Student: The surface this nanobody covers is a patch of helices and loops, with hydrophobic side chains among acidic ones, on a response regulator receiver domain-containing protein.

The target sequence is: MYKKVLVIDDDEELLWLFETILNQEQIQTVTYHSGIPLADIIATAPDLVLLDVNIIGYKKSGVDICTEIKANKHLLHTPVLLVSGESDLNALAQRCGADDFIAKPFNIDYLMDKVKKLLT

The starting nanobody is: QVQLQESGGGLVQAGGSLRLSCTTSGFTQSILLLSWFRQAPGEEREFVGRIIVFGDKTRYADSVKGRFTISRDNAKNTFYLQMNSLKTEDTAVYYCAALGYPLGRRYWGQGTQVTVSS

Folding the sequences together gives this model.
């Protein structure tokens, strides 16, 4: 059974790279170039959400989306990994209940270590 | 330091072909993905196509699919955009952009003008 990772980031190049790398590790990937409603996240039923904090052109930040995920009974146990170039990312993660965070720019191996850890 | 330089732009009649080059230098770390973008005056920058270096996987915007092809020559540290069946709507400044290590850092060229006359 394949694990499923939902990736939300306005950087389409990163999305395609994540999809390529994760698929090589037998991890199903669903990507969105913009934020999506909570109902669509529930329908995706991901095992992990990789979430950018600054989502250009969307009405909510990744912090807002993470807060919604952790307040929802169907999603509150779904791990959220924040990915952002923002300062004080630890404080943002604590505020929204994210399970972990990684700062841009990052090394692929470091990202994959965090993803695999959160999927177990 | 990583540098990108586009070349090969110019004036071409509709229906014609043109090959753009993106020469890379300072390649001490892997380039993972290279994209071509274009921007017409007064317009937002538009995605044209991209290649993931690992496995040479490509994607194209619908507006250019079947007409444009991305390739590379590792010996020359160069990526190419082959543009066929050019239309006046393809007139723009074309940019290459590279995504490399560490991820989240993007490098841009200065652009090359393509003008397609009717």
């Amino acid at each position: 059974m394949y694990k499923k990772v939902l990736v939300i980031d306005d950087d389409e190049e990163l999305l395609w790279l994540f999809e390529t790398i994760l698929n090589q590790e037998q991890i199903q990937t669903v990507t969105y170039h913009s934020g999506i409603p909570l109902a669509d996240i529930i329908a995706t039923a991901p095992d992990l959400v990789l979430l950018d904090v600054n989502i250009i052109g969307y009405k909510k930040s990744g912090v807002d989306i993470c807060t919604e995920i952790k307040a929802n009974k169907h999603l509150l146990h779904t791990p959220v990994l924040l990915v952002s170039g923002e300062s004080d990312l630890n404080a943002l993660a604590q505020r929204c209940g994210a399970d972990d965070f990684i700062a841009k720019p990052f090394n692929i191996d470091y990202l994959m270590d965090k993803v695999k850890k959160l999927l177990t | 330091q990583v540098q990108l330089q586009e070349s090969g732009g110019g004036l071409v009649q509709a229906g014609g072909s043109l090959r753009l080059s993106c020469t890379t230098s300072g390649f001490t770390q892997s380039i993972l993905l290279l994209s071509w973008f274009r921007q017409a005056p007064g317009e937002e920058r538009e995605f044209v196509g991209r290649i993931i270096v690992f496995g040479d996987k490509t994607r194209y915007a619908d507006s250019v699919k079947g007409r444009f092809t991305i390739s590379r020559d590792n010996a020359k540290n160069t990526f190419y955009l082959q543009m066929n069946s050019l239309k006046t709507e393809d007139t723009a400044v074309y940019y290459c952009a590279a995504l490399g290590y560490p991820l989240g850092r993007r490098y841009w060229g200065q652009g090359t003008q393509v003008t397609v006359s009717s």

How should I read the results?

Tutor: The structures and outcomes all come from computation, with no binding measured. Numbering is sequential along each chain, not an antibody scheme. Each mutant is compared with the working design, the best so far.

Student: What does L103Y do in the binder's CDR3?

Tutor: The starting nanobody has no reliable placement on the target, so its Leu103 has no known partners. Predicted binding is weaker with tyrosine. The mutant's placement is also uncertain, leaving no contacts to explain why.

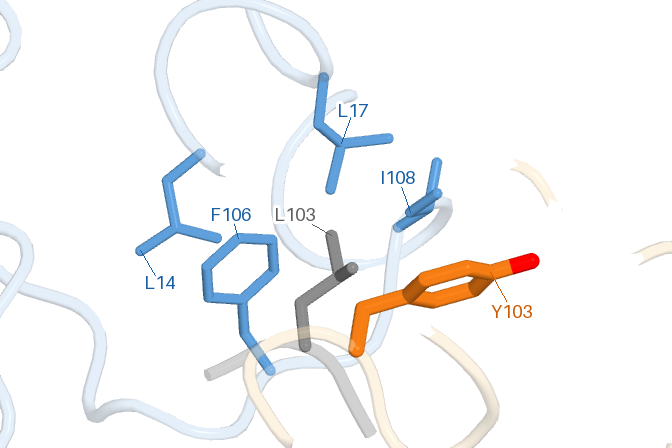
L103Y with target Leu14, Leu17, Phe106 and Ile108, showing the old side chain in gray, the new one in orange and target residues in blue. The close-ups each come from a single predicted structure, whose polar contacts are dashed; the text counts only contacts that most of the models share.

Student: And R106G, in the same loop?

Tutor: Binder Arg106 has no dependable contacts in the starting design either. The mutant comes out behind in the prediction. Glycine removes a positive charge and loosens the backbone, but with the pose unsettled, either explanation is a guess.

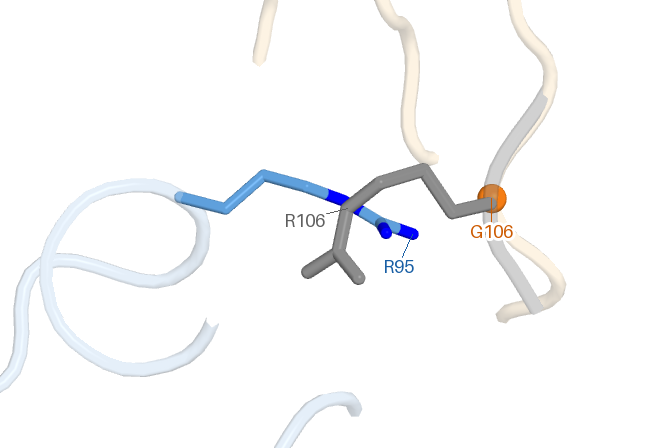
R106G with target Arg95, the old binder laid onto the new pose.

Student: What about I51W, in CDR2?

Tutor: What binder Ile51 touches is likewise unclear. The swap is predicted to be neutral. The larger side chain brings no definite pose, and we keep the starting sequence.

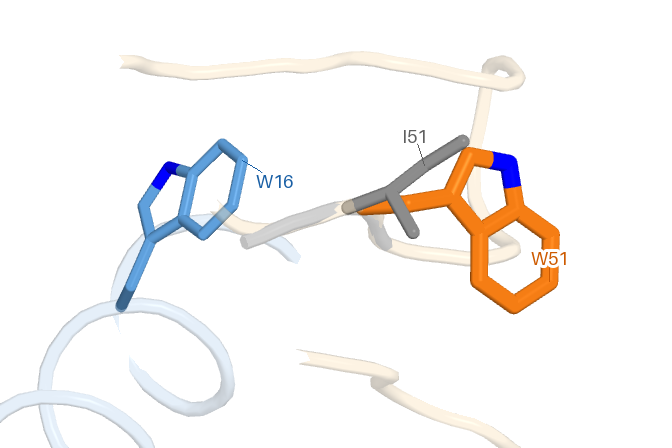
I51W with target Trp16.

Student: Suppose L32N in CDR1 comes together with L103K.

Tutor: Neither binder leucine can be assigned a partner. Together the swaps are expected to reduce affinity. Both trade hydrophobic surface for polar groups, but the binder remains poorly placed and their effects can't be separated.

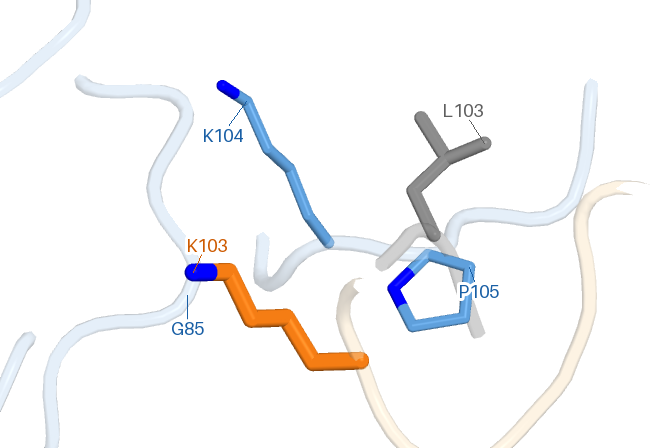
L103K with target Gly85, Lys104 and Pro105, the old binder laid onto the new pose.

Student: How does L103F fare?

Tutor: It replaces the same binder leucine, whose contacts are undefined. This mutant falls behind in the prediction, again without a trustworthy pose. Phenylalanine is hydrophobic too, so that property alone seems insufficient here.

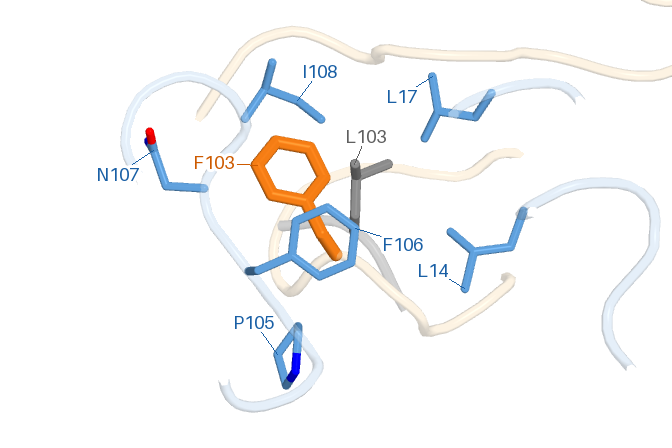
L103F with target Leu14, Leu17, Phe106 and Ile108.

Student: What happens with Y101R, in CDR3?

Tutor: Binder Tyr101 has no identifiable partner. With arginine, predicted binding is far stronger, and this becomes the working design. The nanobody now takes a definite pose, yet its Arg101 makes no consistent target contact. A positive charge may suit this acidic surface, but direct contacts don't explain the gain.

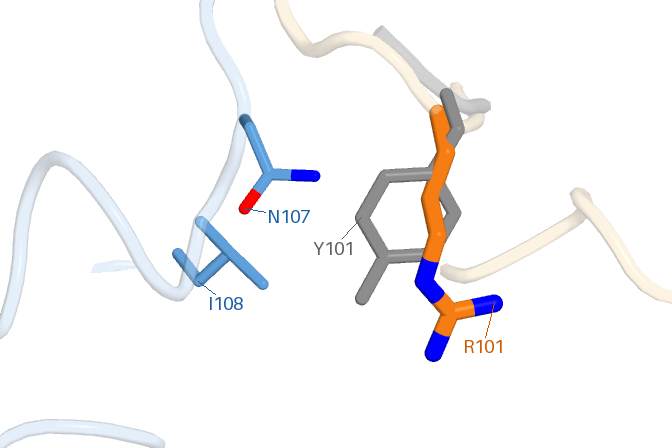
Y101R with target Asn107 and Ile108.

Student: On that background, what about K57L and P102L?

Tutor: Binder Lys57, in CDR2, lies against target Trp16 and Thr20, while binder Pro102, in CDR3, rests on target Pro105 and Phe106. The pair is expected to enhance affinity, and both swaps are carried forward.

The leucine at 57 keeps only target Trp16, and the one at 102 keeps the proline's partners. Binder Arg101 now leans on target Ile108, forms a backbone-to-backbone hydrogen bond with it, and makes a salt bridge to target Asp109. Removing the rigid proline may let the loop settle, though neither swap can be credited alone.

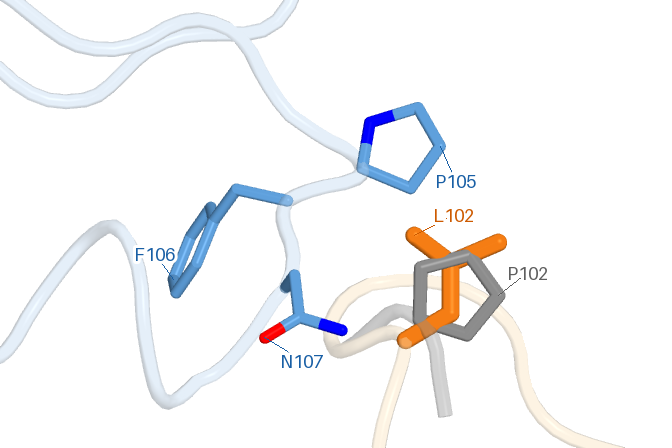
P102L with target Pro105, Phe106 and Asn107.

Student: And R59S with L103H?

Tutor: Binder Arg59, in CDR2, touches target Trp16 and forms a salt bridge with Glu19. Binder Leu103 nestles among target Leu14, Phe106 and Ile108, its backbone hydrogen-bonded to that of Phe106. The combination is predicted to be strongly deleterious. The defined pose disappears, plausibly because a charge pair is removed while a more polar ring enters a hydrophobic site.

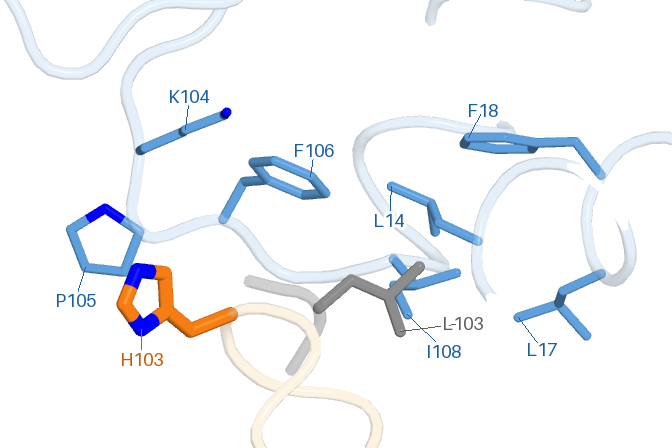
L103H with target Leu14, Leu17, Phe18, Phe106 and Ile108.

Student: What do L33W and F54H do together?

Tutor: Binder Leu33, in CDR1, meets target Glu13 and Leu17. Binder Phe54, in CDR2, lies along the target helix at Leu17, Thr20, Ile21 and Gln24. Predicted binding is far weaker, and the nanobody can no longer be placed reliably. Tryptophan may crowd the helix, histidine may cover it poorly, or both.

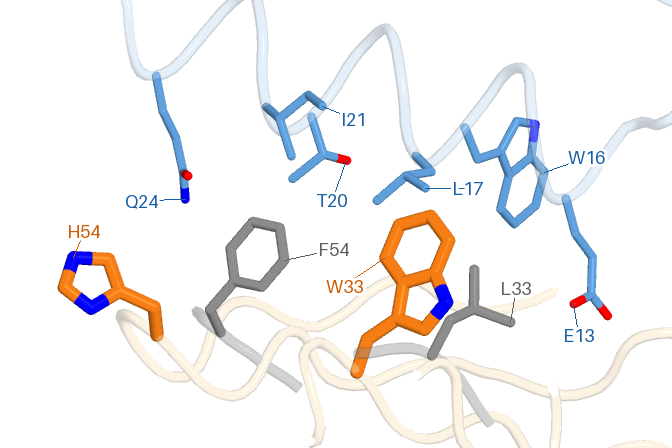
L33W and F54H with target Glu13, Trp16, Leu17, Thr20, Ile21 and Gln24.

Student: How about L32D?

Tutor: Binder Leu32 sits against target Leu17. The mutant comes out far behind in the prediction. Aspartate still reaches that leucine, but the salt bridge from binder Arg59 to target Glu19 is lost. A negative charge beside a hydrophobic residue, on an already acidic surface, is probably costly and may shift the binder.

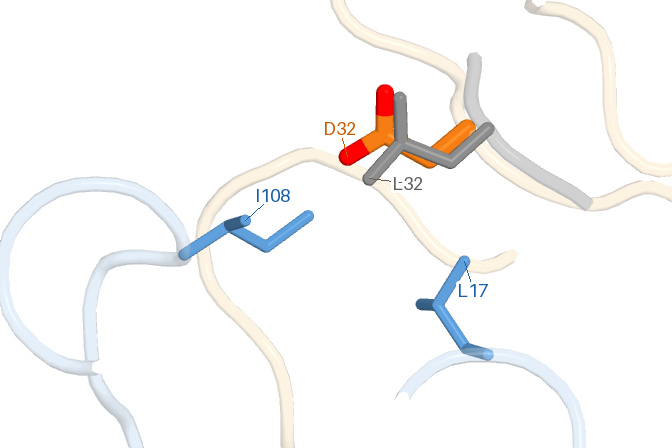
L32D with target Leu17 and Ile108.

Student: And L32N paired with I51T?

Tutor: Binder Leu32 has that contact with target Leu17, while binder Ile51 only grazes target Trp16. These swaps are expected to reduce affinity greatly. The new residues keep the same contacts, but binder Arg101 loses its hold on target Ile108 and Asp109. That fits a preference for a hydrophobic residue at binder position 32, although the threonine could contribute.

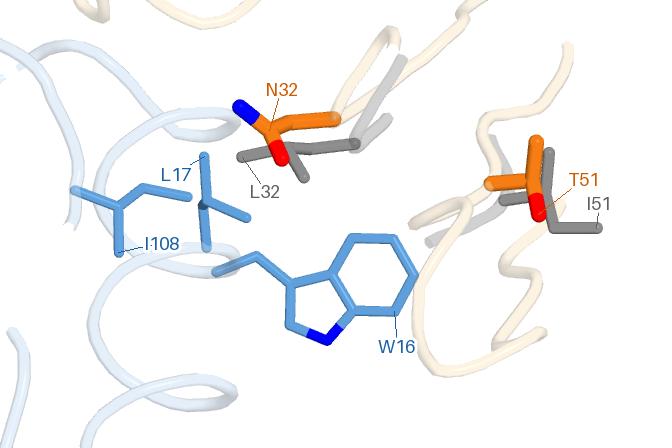
L32N and I51T with target Trp16, Leu17 and Ile108.

Student: What does L103W give?

Tutor: Binder Leu103 contacts target Leu14, Phe106 and Ile108, with the backbone bond to Phe106. Tryptophan is predicted to be deleterious. It keeps all of those, reaches target Glu13 and Leu17, and hydrogen-bonds to target Asp11. However, binder Arg106 loses its salt bridge to that aspartate, and binder Arg101 stops resting against target Ile108. The bulky ring seems to gain contacts at its neighbors' expense.

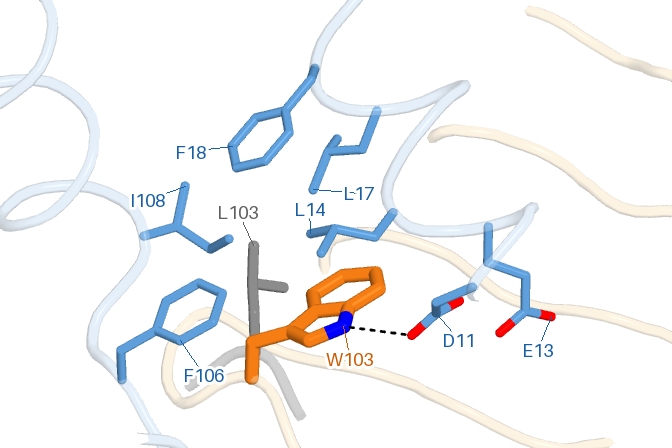
L103W with target Asp11, Glu13, Leu14, Leu17, Phe106 and Ile108.

Student: And L103V?

Tutor: Again the leucine starts among target Leu14, Phe106 and Ile108. Predicted binding is weaker with valine. Those partners and the backbone bond remain, but binder Ile52 loses touch with target Leu17. Since both smaller and larger replacements do worse, leucine's size and shape probably matter.

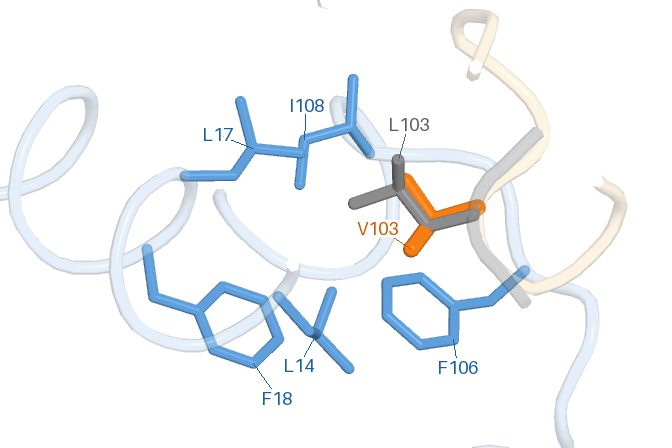
L103V with target Leu14, Leu17, Phe18, Phe106 and Ile108.

Student: What about G100T, in CDR3?

Tutor: Binder Gly100 has no lasting contact with the target. The mutant comes out ahead in the prediction and becomes the working design. Threonine has no lasting contact either, so the interface offers no direct explanation. It may restrict the loop to a useful shape.

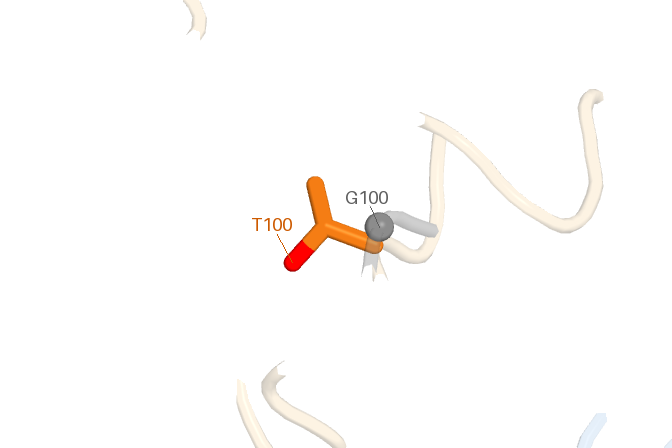
G100T, with no target residue close enough to be drawn.

Student: How does F54Y fare?

Tutor: Binder Phe54 covers target Leu17, Thr20, Ile21 and Gln24. Adding the hydroxyl is expected to reduce affinity. Tyrosine loses target Leu17 while keeping the others, perhaps because the ring shifts to accommodate its polar tip.

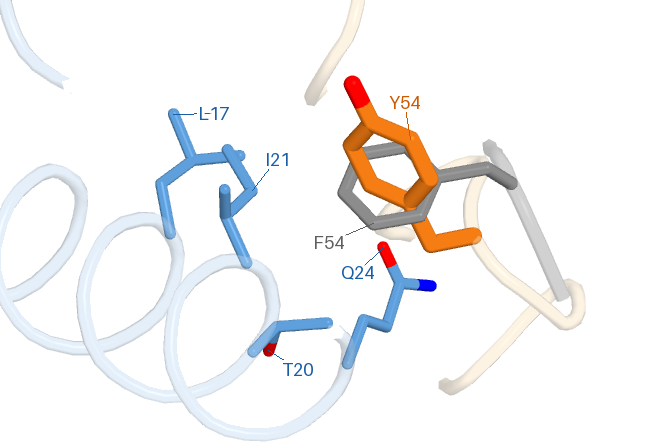
F54Y with target Leu17, Thr20, Ile21 and Gln24.

Student: And L99Y with R101N, both in CDR3?

Tutor: Binder Leu99 touches target Glu13. Binder Arg101 has its contact and backbone bond with target Ile108, plus the salt bridge to Asp109. Predicted binding is far weaker for the pair.

The tyrosine trades target Glu13 for Leu14 and Asp11, hydrogen-bonding to the latter, and binder Phe37 now meets target Glu13. The asparagine keeps only the backbone bond. Losing arginine's charge and reach is a plausible cause, but the tyrosine may share the blame.

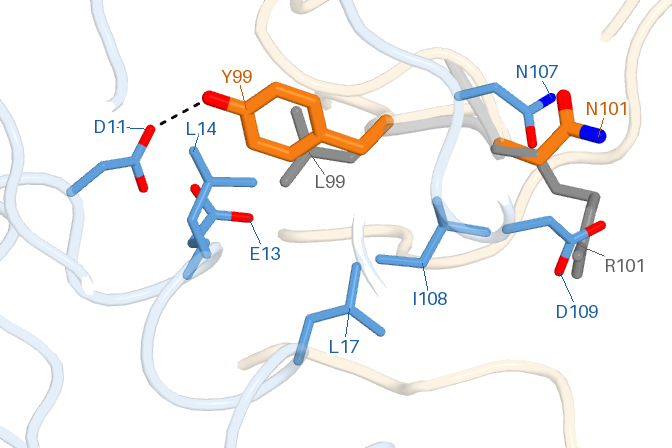
R101N and L99Y with target Asp11, Glu13, Leu14, Ile108 and Asp109.

Student: Which design is best overall?

Tutor: The one carrying K57L, G100T, Y101R and P102L. Its predicted binding is far stronger than the starting nanobody's, and its interface is modelled with confidence.

Its sequence is: QVQLQESGGGLVQAGGSLRLSCTTSGFTQSILLLSWFRQAPGEEREFVGRIIVFGDLTRYADSVKGRFTISRDNAKNTFYLQMNSLKTEDTAVYYCAALTRLLGRRYWGQGTQVTVSS

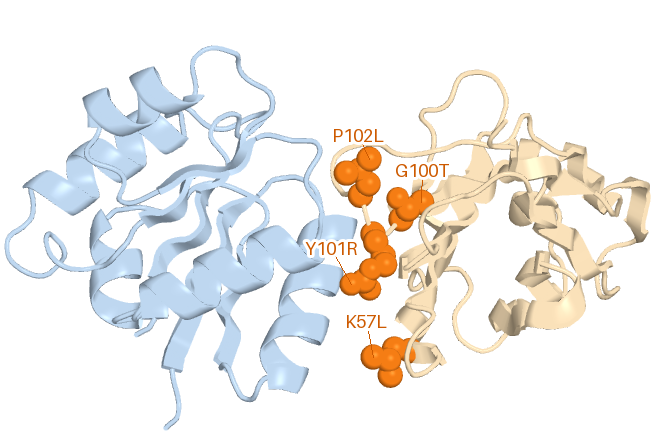
The whole final complex, with the target in pale blue, the binder in pale orange and the side chains that differ from the start as orange spheres.

Student: So what does this target want from a binder?

Tutor: The predictions favor well-fitted hydrophobic side chains over its helix and neighboring loop. Binder Leu32, Ile52 and Phe54 gather on target Leu17, and binder Leu57 covers target Trp16. Binder Leu102 rests on target Pro105 and Phe106, while binder Leu103 fits among target Leu14, Leu17, Phe106 and Ile108.

They also favor arginines facing the target's acids: binder Arg50 pairs with Glu13, Arg59 with Glu19, Arg101 with Asp109, and Arg106 with Asp11 and Glu13. Backbone hydrogen bonds tie CDR3 to target Phe106 and Ile108, and threonine is preferred to glycine at binder position 100. Some of these roles, such as those of binder Arg50 and Ile52, rest on modelled contacts alone.

In the binder, the predictions argue against an acidic residue at 32, more polar rings at 54, aromatic rings or valine at 103, and giving up the arginines that meet the target's acids. Extra contacts from a bulkier residue are no guarantee of stronger predicted binding when its neighbors lose theirs.